Designing a nanobody against a DUF4325 domain-containing protein

A site rich in glycine loops poses a chemical problem: much of what it offers is backbone, whose polar groups need new hydrogen-bond partners once water is displaced. On this target, a DUF4325 domain-containing protein from Pseudomonadota, such loops lay among aromatic rings, serines and charged side chains, so a binder had to accommodate polar and oily surfaces together.

Target sequence: MKTIYIKDFSKYPGPRYESLGENSGEKFRDSFLIPAIMDNDLVCVDFDGVFGYGSSFLEEAFGGLVRKGISRNKIESLKKNLKSKDPSLTAEVVSYINDALRRI

Starting nanobody: QVQLVESGGGMVQPGGSLRLSCAASGFTLSTGYSSWVRRAPGKGPEWVSTISDYPGGTSYAESVEGRFTISRDNAKNTLYLQMNSLKPEDTALYYCAKIVESRDYDDKIYWGQGTQVTVSS

The predicted pose of the binder on its target:
């Protein structure tokens, strides 16, 4: 199982698009999340140790994962492997994933 | 105008306690994520603790767990950090931090000026 620690990407992931900054959801999705999902059978994302999250970051990284065409099986597996000491954070991320799934 | 102001720092002996405060203006602390971050001399920022709007939504760095307690008073729009059993390695400038959302998708982190905590015998 591959664990991605968001704190290793950025301590303050905020903006949506890479054009707005290197700490963006687009950059995290394309450079970290998608490669890990394609190269591994199981992927876990750890949210702890970060100074704060922007909703723009979270929606682009995780809702945007669905929009990039990642298979339904991989998406449902990822939803079960979001790790945080704060359940409201994982609930927010799951809501973005579910919203994106409803639109395809 | 978004502003965060930390206070409550000072000098204490090892084993002592301090309570830090962070007053917010220009936005509400009651929703989303608010954090305490510290910067020791010659070091980069280190995450200390986070509180969210979910019940039980607190988390701590391993180095402070069991000694520090983060809390929030929504009526006063103020974040707190209760620091007990202080050690010399807790010496740092302590900041509160918040990512504030933007309709232009450029969500940004804001910091206060910090409050100094010094633990020495």
């Amino acid at each position: 199982m591959k664990t991605i620690y968001i704190k290793d990407f950025s301590k303050y992931p905020g903006p949506r698009y890479e054009s707005l900054g290197e700490n963006s959801g687009e950059k995290f999705r394309d450079s970290f999340l998608i490669p890990a999902i394609m190269d591994n059978d199981l992927v876990c994302v750890d949210f702890d140790g970060v100074f704060g999250y922007g909703s723009s970051f979270l929606e682009e990284a995780f809702g945007g994962l669905v929009r990039k065409g990642i298979s339904r099986n991989k998406i449902e597996s990822l939803k079960k492997n979001l790790k945080s000491k704060d359940p409201s954070l994982t609930a927010e991320v799951v809501s973005y994933i579910n919203d994106a799934l409803r639109r395809i | 105008q978004v502003q965060l102001v930390e206070s409550g720092g000072g000098m204490v002996q090892p084993g002592g306690s301090l309570r830090l405060s962070c007053a917010a203006s220009g936005f509400t602390l009651s929703t989303g994520y608010s954090s305490w971050v510290r910067r020791a001399p010659g070091k980069g920022p280190e995450w200390v603790s986070t509180i969210s709007d979910y019940p039980g939504g607190t988390s701590y760095a391993e180095s402070v767990e069991g000694r520090f307690t983060i809390s929030r008073d929504n009526a006063k729009n103020t974040l707190y950090l209760q620091m007990n059993s202080l050690k010399p390695e807790d010496t740092a400038l302590y900041y509160c931090a918040k990512i504030v959302e933007s309709r232009d998708y450029d969500d940004k982190i804001y910091w206060g000026q910090g409050t100094q905590v010094t633990v020495s015998s």

The structures and binding effects described here, however plausible, were computed rather than measured. Numbering is sequential along each chain, not by an antibody scheme, and residues belong to the binder unless assigned to the target.

At the start, framework residues surrounded target F51, CDR2 lay near target D86 to S88, and CDR3 reached across target Y12, R16 and S55. Each trial modified the template, meaning the best design so far.

Trial 1. For this binder, S52W with G57A was predicted to hinder binding. In CDR2, S52 had hydrogen-bonded to target D86 and S88, while G57 had only grazed that aspartate. The nanobody now sat differently, with W52 against target Y12, G14, P15 and N23, and A57 against target Y12. The new packing apparently did not make up for the original arrangement.

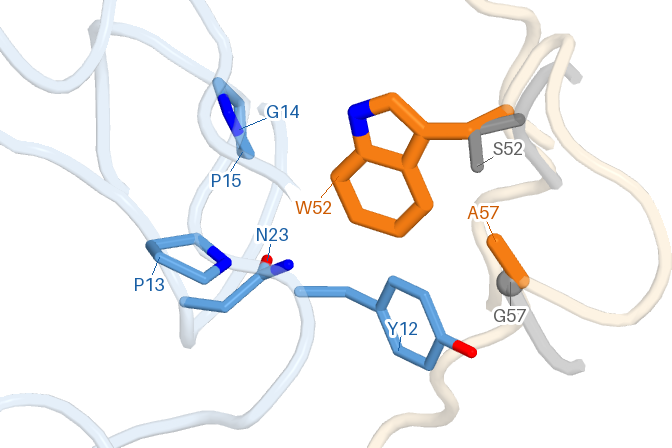
S52W and G57A near target Y12, G14, P15 and N23, with the old binder laid onto the new pose (old side chains gray, new ones orange, target residues blue). Each close-up shows one of several predicted models, with close polar atoms joined by dashes; the description keeps to bonds found in a majority of the models.

Trial 2. As a result of G56H and D107I, predicted affinity decreased sharply. G56 in CDR2 had made no lasting contact, but D107 in CDR3 had hydrogen-bonded to the backbone of target S55 and S56 and to the latter's hydroxyl. The variant could not be placed reliably. Isoleucine's inability to form those bonds was a likely cause, although the substitutions were not separated.

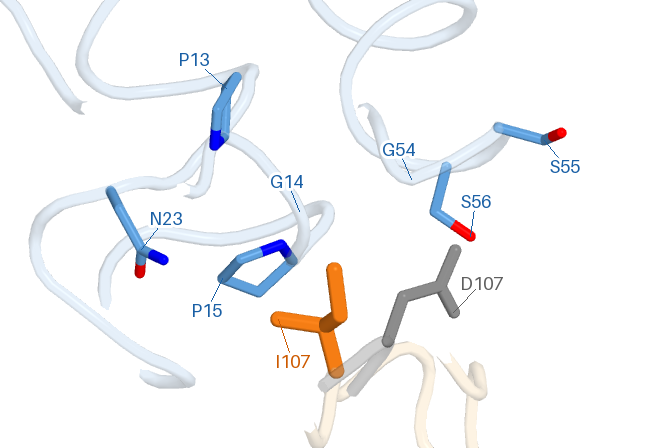
D107I near target G14, G54, S55 and S56.

Trial 3. The binder was modified through G57V and I99T, and its computed affinity fell steeply, with no dependable binding geometry. I99 in CDR3 had rested against target Y12, G14, G52 and Y53. The smaller, polar threonine may have suited that patch poorly, or valine may have strained CDR2 at the former glycine.

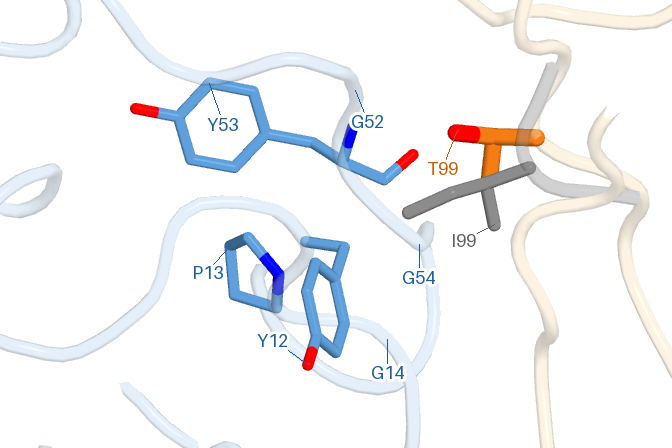
I99T near target Y12, G14, G52 and Y53.

Trial 4. For this binder, Y105G with D106N helped predicted binding. G105 in CDR3 gave up the tyrosine's packing against target R16 and Y17 but kept the backbone-to-backbone hydrogen bond with that arginine. N106 touched target L20, as the aspartate had. The contacts did not explain the gain, though glycine's conformational freedom or the removal of a charge might. Both substitutions entered the template.

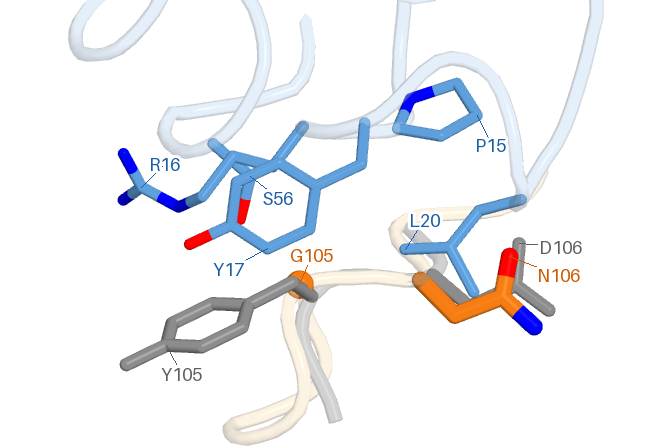
Y105G and D106N near target R16, Y17 and L20.

Trial 5. As a result of S35R, modelled affinity increased. In CDR1, the arginine preserved serine's hydrogen bond to the backbone of target F51, leaned on target G52 and formed a salt bridge with target D86. The binder shifted: P45 gained target K11 and G49, W47 traded target G49 and F51 for K85, and Y33 left target L89. A long, positive side chain reaching both backbone and carboxylate plausibly explained the gain. R35 was carried forward.

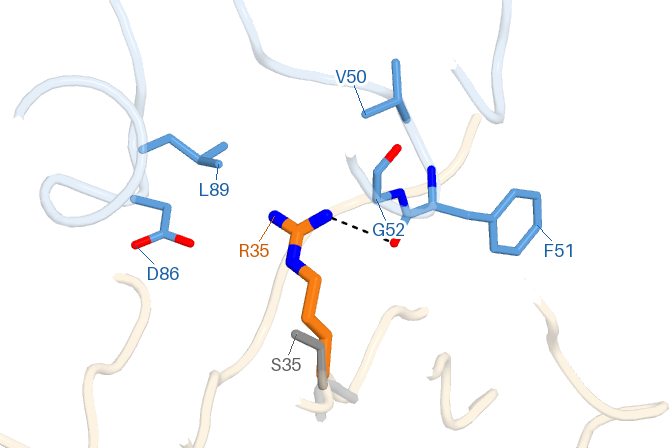
S35R near target F51, G52 and D86, with the old binder laid onto the new pose.

Trial 6. Through G105I and I109W, the binder's expected affinity fell greatly, and no trustworthy pose emerged. I109 in CDR3 had nestled among target Y12, F51, G52 and Y53, where tryptophan may have been too large. Branched isoleucine could also have disturbed the backbone bond from position 105 to target R16.

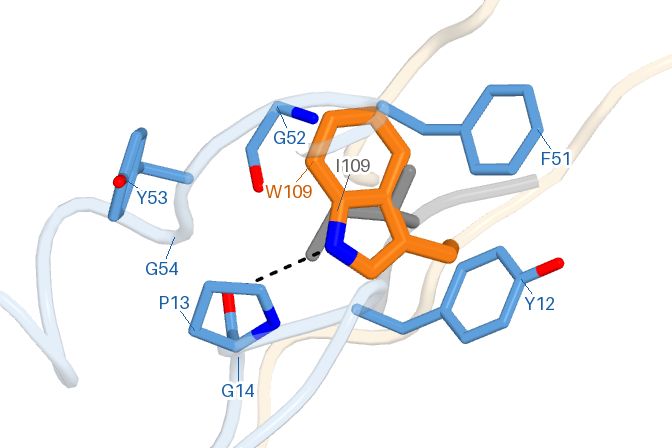
I109W near target Y12, F51, G52 and Y53.

Trial 7. For this binder, E101D with G105Y was predicted to hinder binding severely, leaving its placement uncertain. E101 in CDR3 had hydrogen-bonded to target S55, and aspartate offers the same charge with less reach. Since Y105 had bonded to target R16 in the starting design, the shortened acid was a reasonable but unproven suspect.

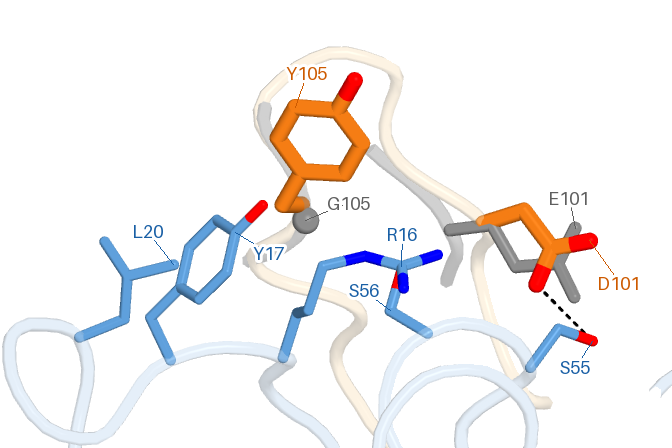
G105Y and E101D near target R16, Y17 and S55.

Trial 8. As a result of I109F, computed affinity decreased greatly. The ring still met target Y12, F51 and G52, but not Y53. Elsewhere, R35 lost its backbone bond to target F51, W111 lost its packing there, and D107 parted from target G14. This single substitution suggested that a rigid ring at 109 pried neighboring contacts apart.

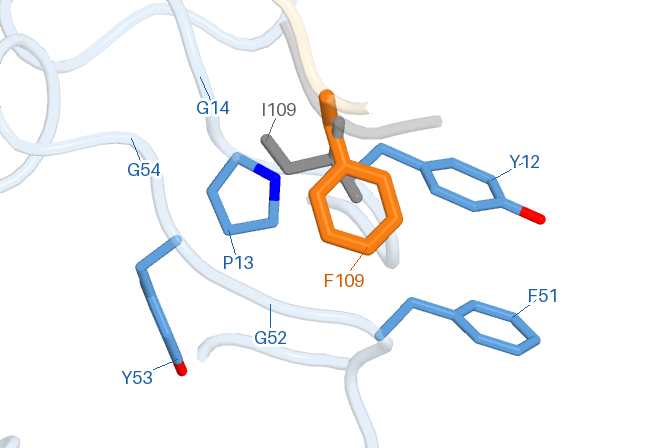
I109F near target Y12, F51, G52 and Y53.

Trial 9. The template was altered through G105S and D107E, and its predicted affinity dropped sharply. No reliable complex was obtained. Glutamate kept the charge, but its extra methylene may have carried the carboxylate past target S55 and S56. Serine might also have restricted the loop beside target R16.

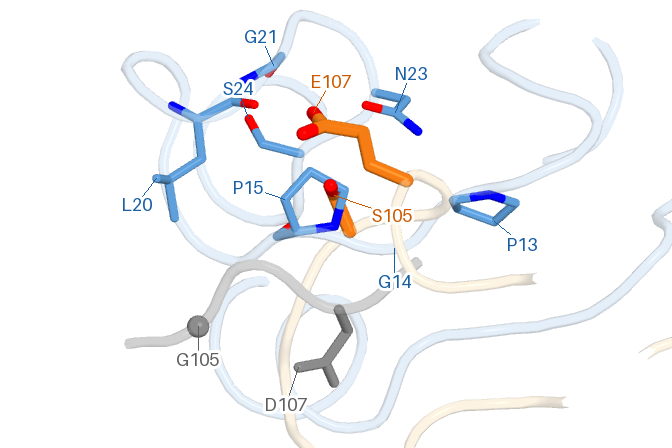
D107E and G105S near target G14, P15, L20 and N23, with the variant laid onto the earlier design's pose.

Trial 10. For this binder, D53E with I109V was roughly neutral for predicted binding. Neither acid at position 53 in CDR2 made steady contact. Valine retained target Y12, F51 and G52 while losing Y53, so a smaller branched side chain seemed tolerable. The template stayed unchanged.

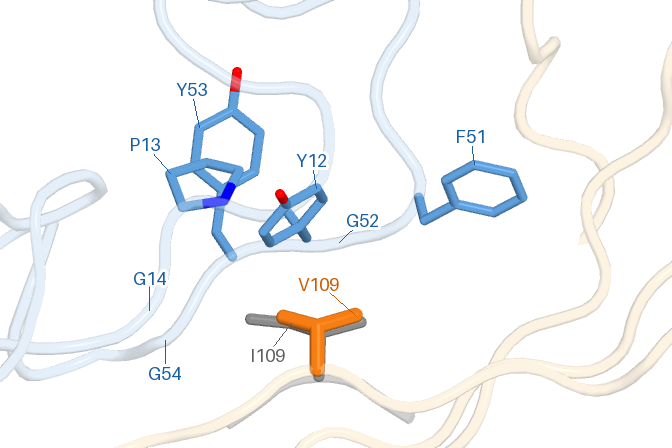
I109V near target Y12, F51, G52 and Y53.

Trial 11. As a result of I99F and E101K, expected affinity decreased steeply. In this template, I99 had packed only against target Y53, whereas F99 also covered target Y12 to G14, G52 and G54. Y33 gained target E92, and S59 bonded to target D86. However, K101 lacked glutamate's bond to target S55, R35 lost its hold on target F51 and G52, and Y95 left target F51. The added contacts apparently mattered less than those displaced.

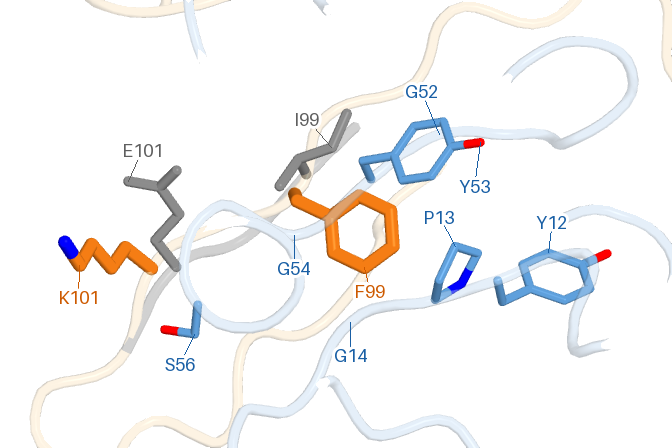
I99F and E101K near target Y12, G14, Y53 and S56.

Trial 12. The binder was modified through Y33M and D107N, and its modelled affinity plunged, with no convincing pose. Y33 in CDR1 had only brushed target Y53 and E92, so suspicion fell mainly on position 107. Asparagine resembles aspartate in size, but its neutral amide may have been a poorer partner for the backbone NH groups of target S55 and S56.

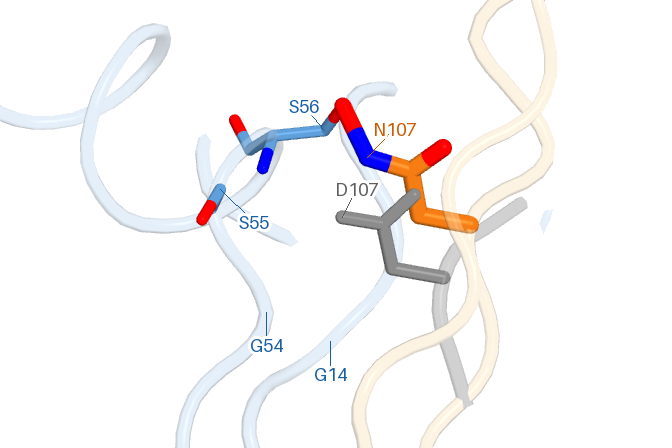
D107N near target G14, G54, S55 and S56.

Trial 13. For this binder, R35Q strongly hindered predicted binding, and the complex could not be modelled with confidence. Glutamine can donate hydrogen bonds but cannot form arginine's salt bridge to target D86. Serine had supported a pose without that bridge, however, so glutamine may also have fitted poorly beside target F51.

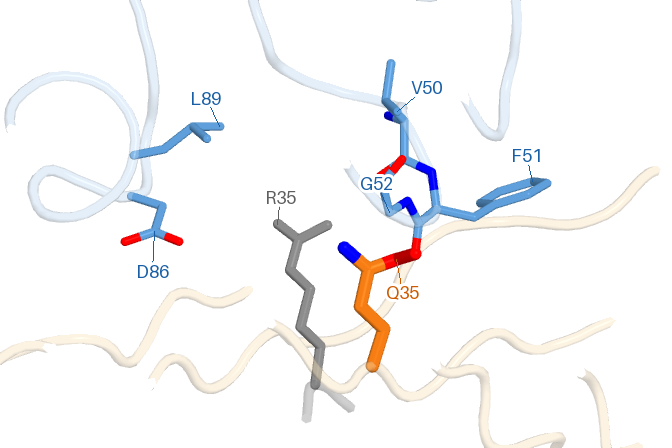
R35Q near target F51, G52 and D86.

Trial 14. As a result of G105Y and I109V, computed affinity decreased. Y105 kept the backbone bond and regained packing against target R16 and Y17, V109 retained isoleucine's partners, and W47 gained target P87. These contacts did not explain the decline. Because valine had seemed tolerable in trial 10, replacing glycine was the likelier cause.

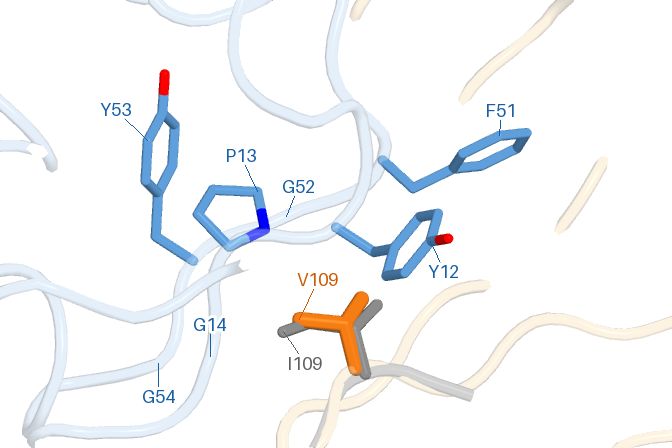
I109V beside target Y12, F51, G52 and Y53.

Trial 15. Through G32D and T50S, the binder's predicted affinity rose. Position 32 in CDR1 had no persistent contact before or after, and position 50 in CDR2 merely skimmed target D86 either way. With no explanation in the contacts, an indirect effect on loop shape was one possibility. Both substitutions joined the template.

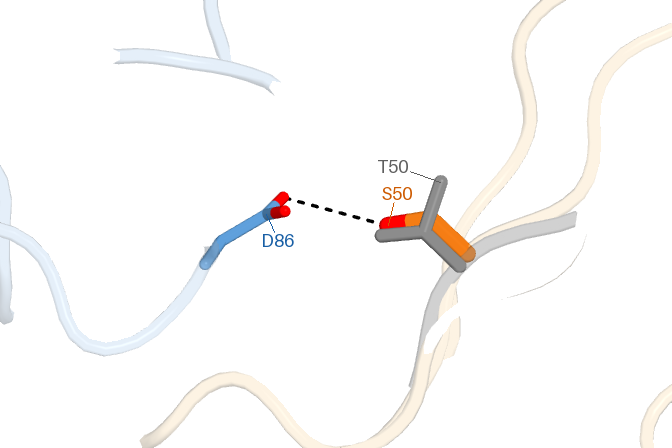
T50S near target D86.

Trial 16. For this binder, G105L was predicted to hinder binding greatly. Leucine kept the backbone bond and added packing against target R16 and Y17, but D107 lost its packing against target S56. A side chain at 105 may therefore have constrained CDR3 at the expense of its fit nearby.

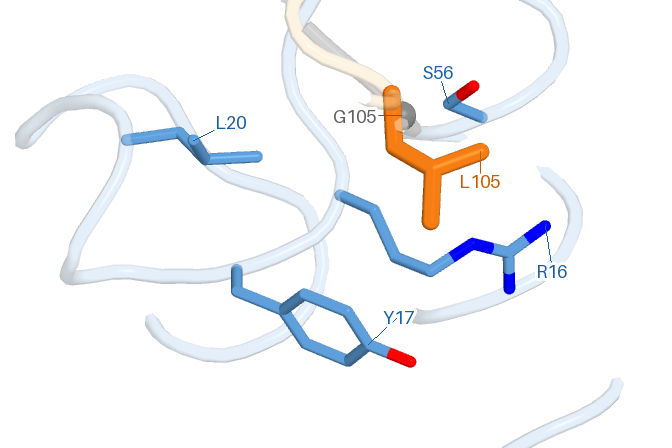
G105L near target R16, Y17, L20 and S56.

The best design came from trial 15 and carried G32D, S35R, T50S, Y105G and D106N. It was predicted to bind far better than the starting nanobody, with a confidently modelled interface.

Final sequence: QVQLVESGGGMVQPGGSLRLSCAASGFTLSTDYSRWVRRAPGKGPEWVSSISDYPGGTSYAESVEGRFTISRDNAKNTLYLQMNSLKPEDTALYYCAKIVESRDGNDKIYWGQGTQVTVSS

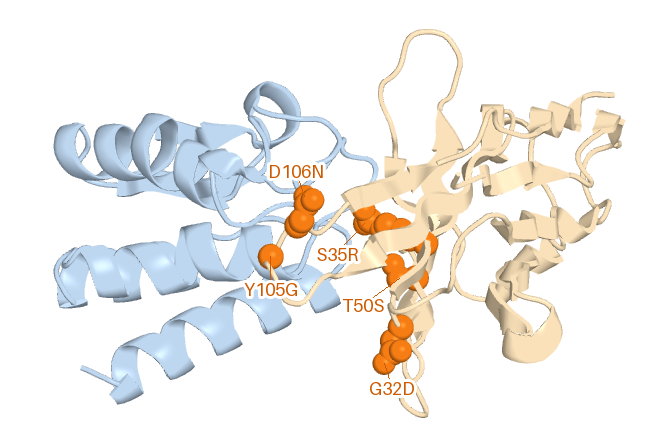
The final complex, with the target pale blue, the binder pale orange and side chains that differ from the start as orange spheres.

For this target, the predictions favored precisely placed polar groups: arginine at 35 for target D86 and the F51 backbone, aspartate at 107 for target S55 and S56, and glutamate at 101 for target S55. Around these, they favored isoleucine at 99, isoleucine or valine at 109, and a hydrophobic framework surface of V37, P45, Y95 and W111 against target F51. Glycine was preferred at 105, where backbone alone engaged target R16. The evidence for 99, 101 and 107, as for D32, S50 and N106, came only from paired substitutions. The predictions argued against aromatic bulk at 99 or 109, side chains at 105, and changes to the length or charge of the polar anchors, even when a variant offered more contact.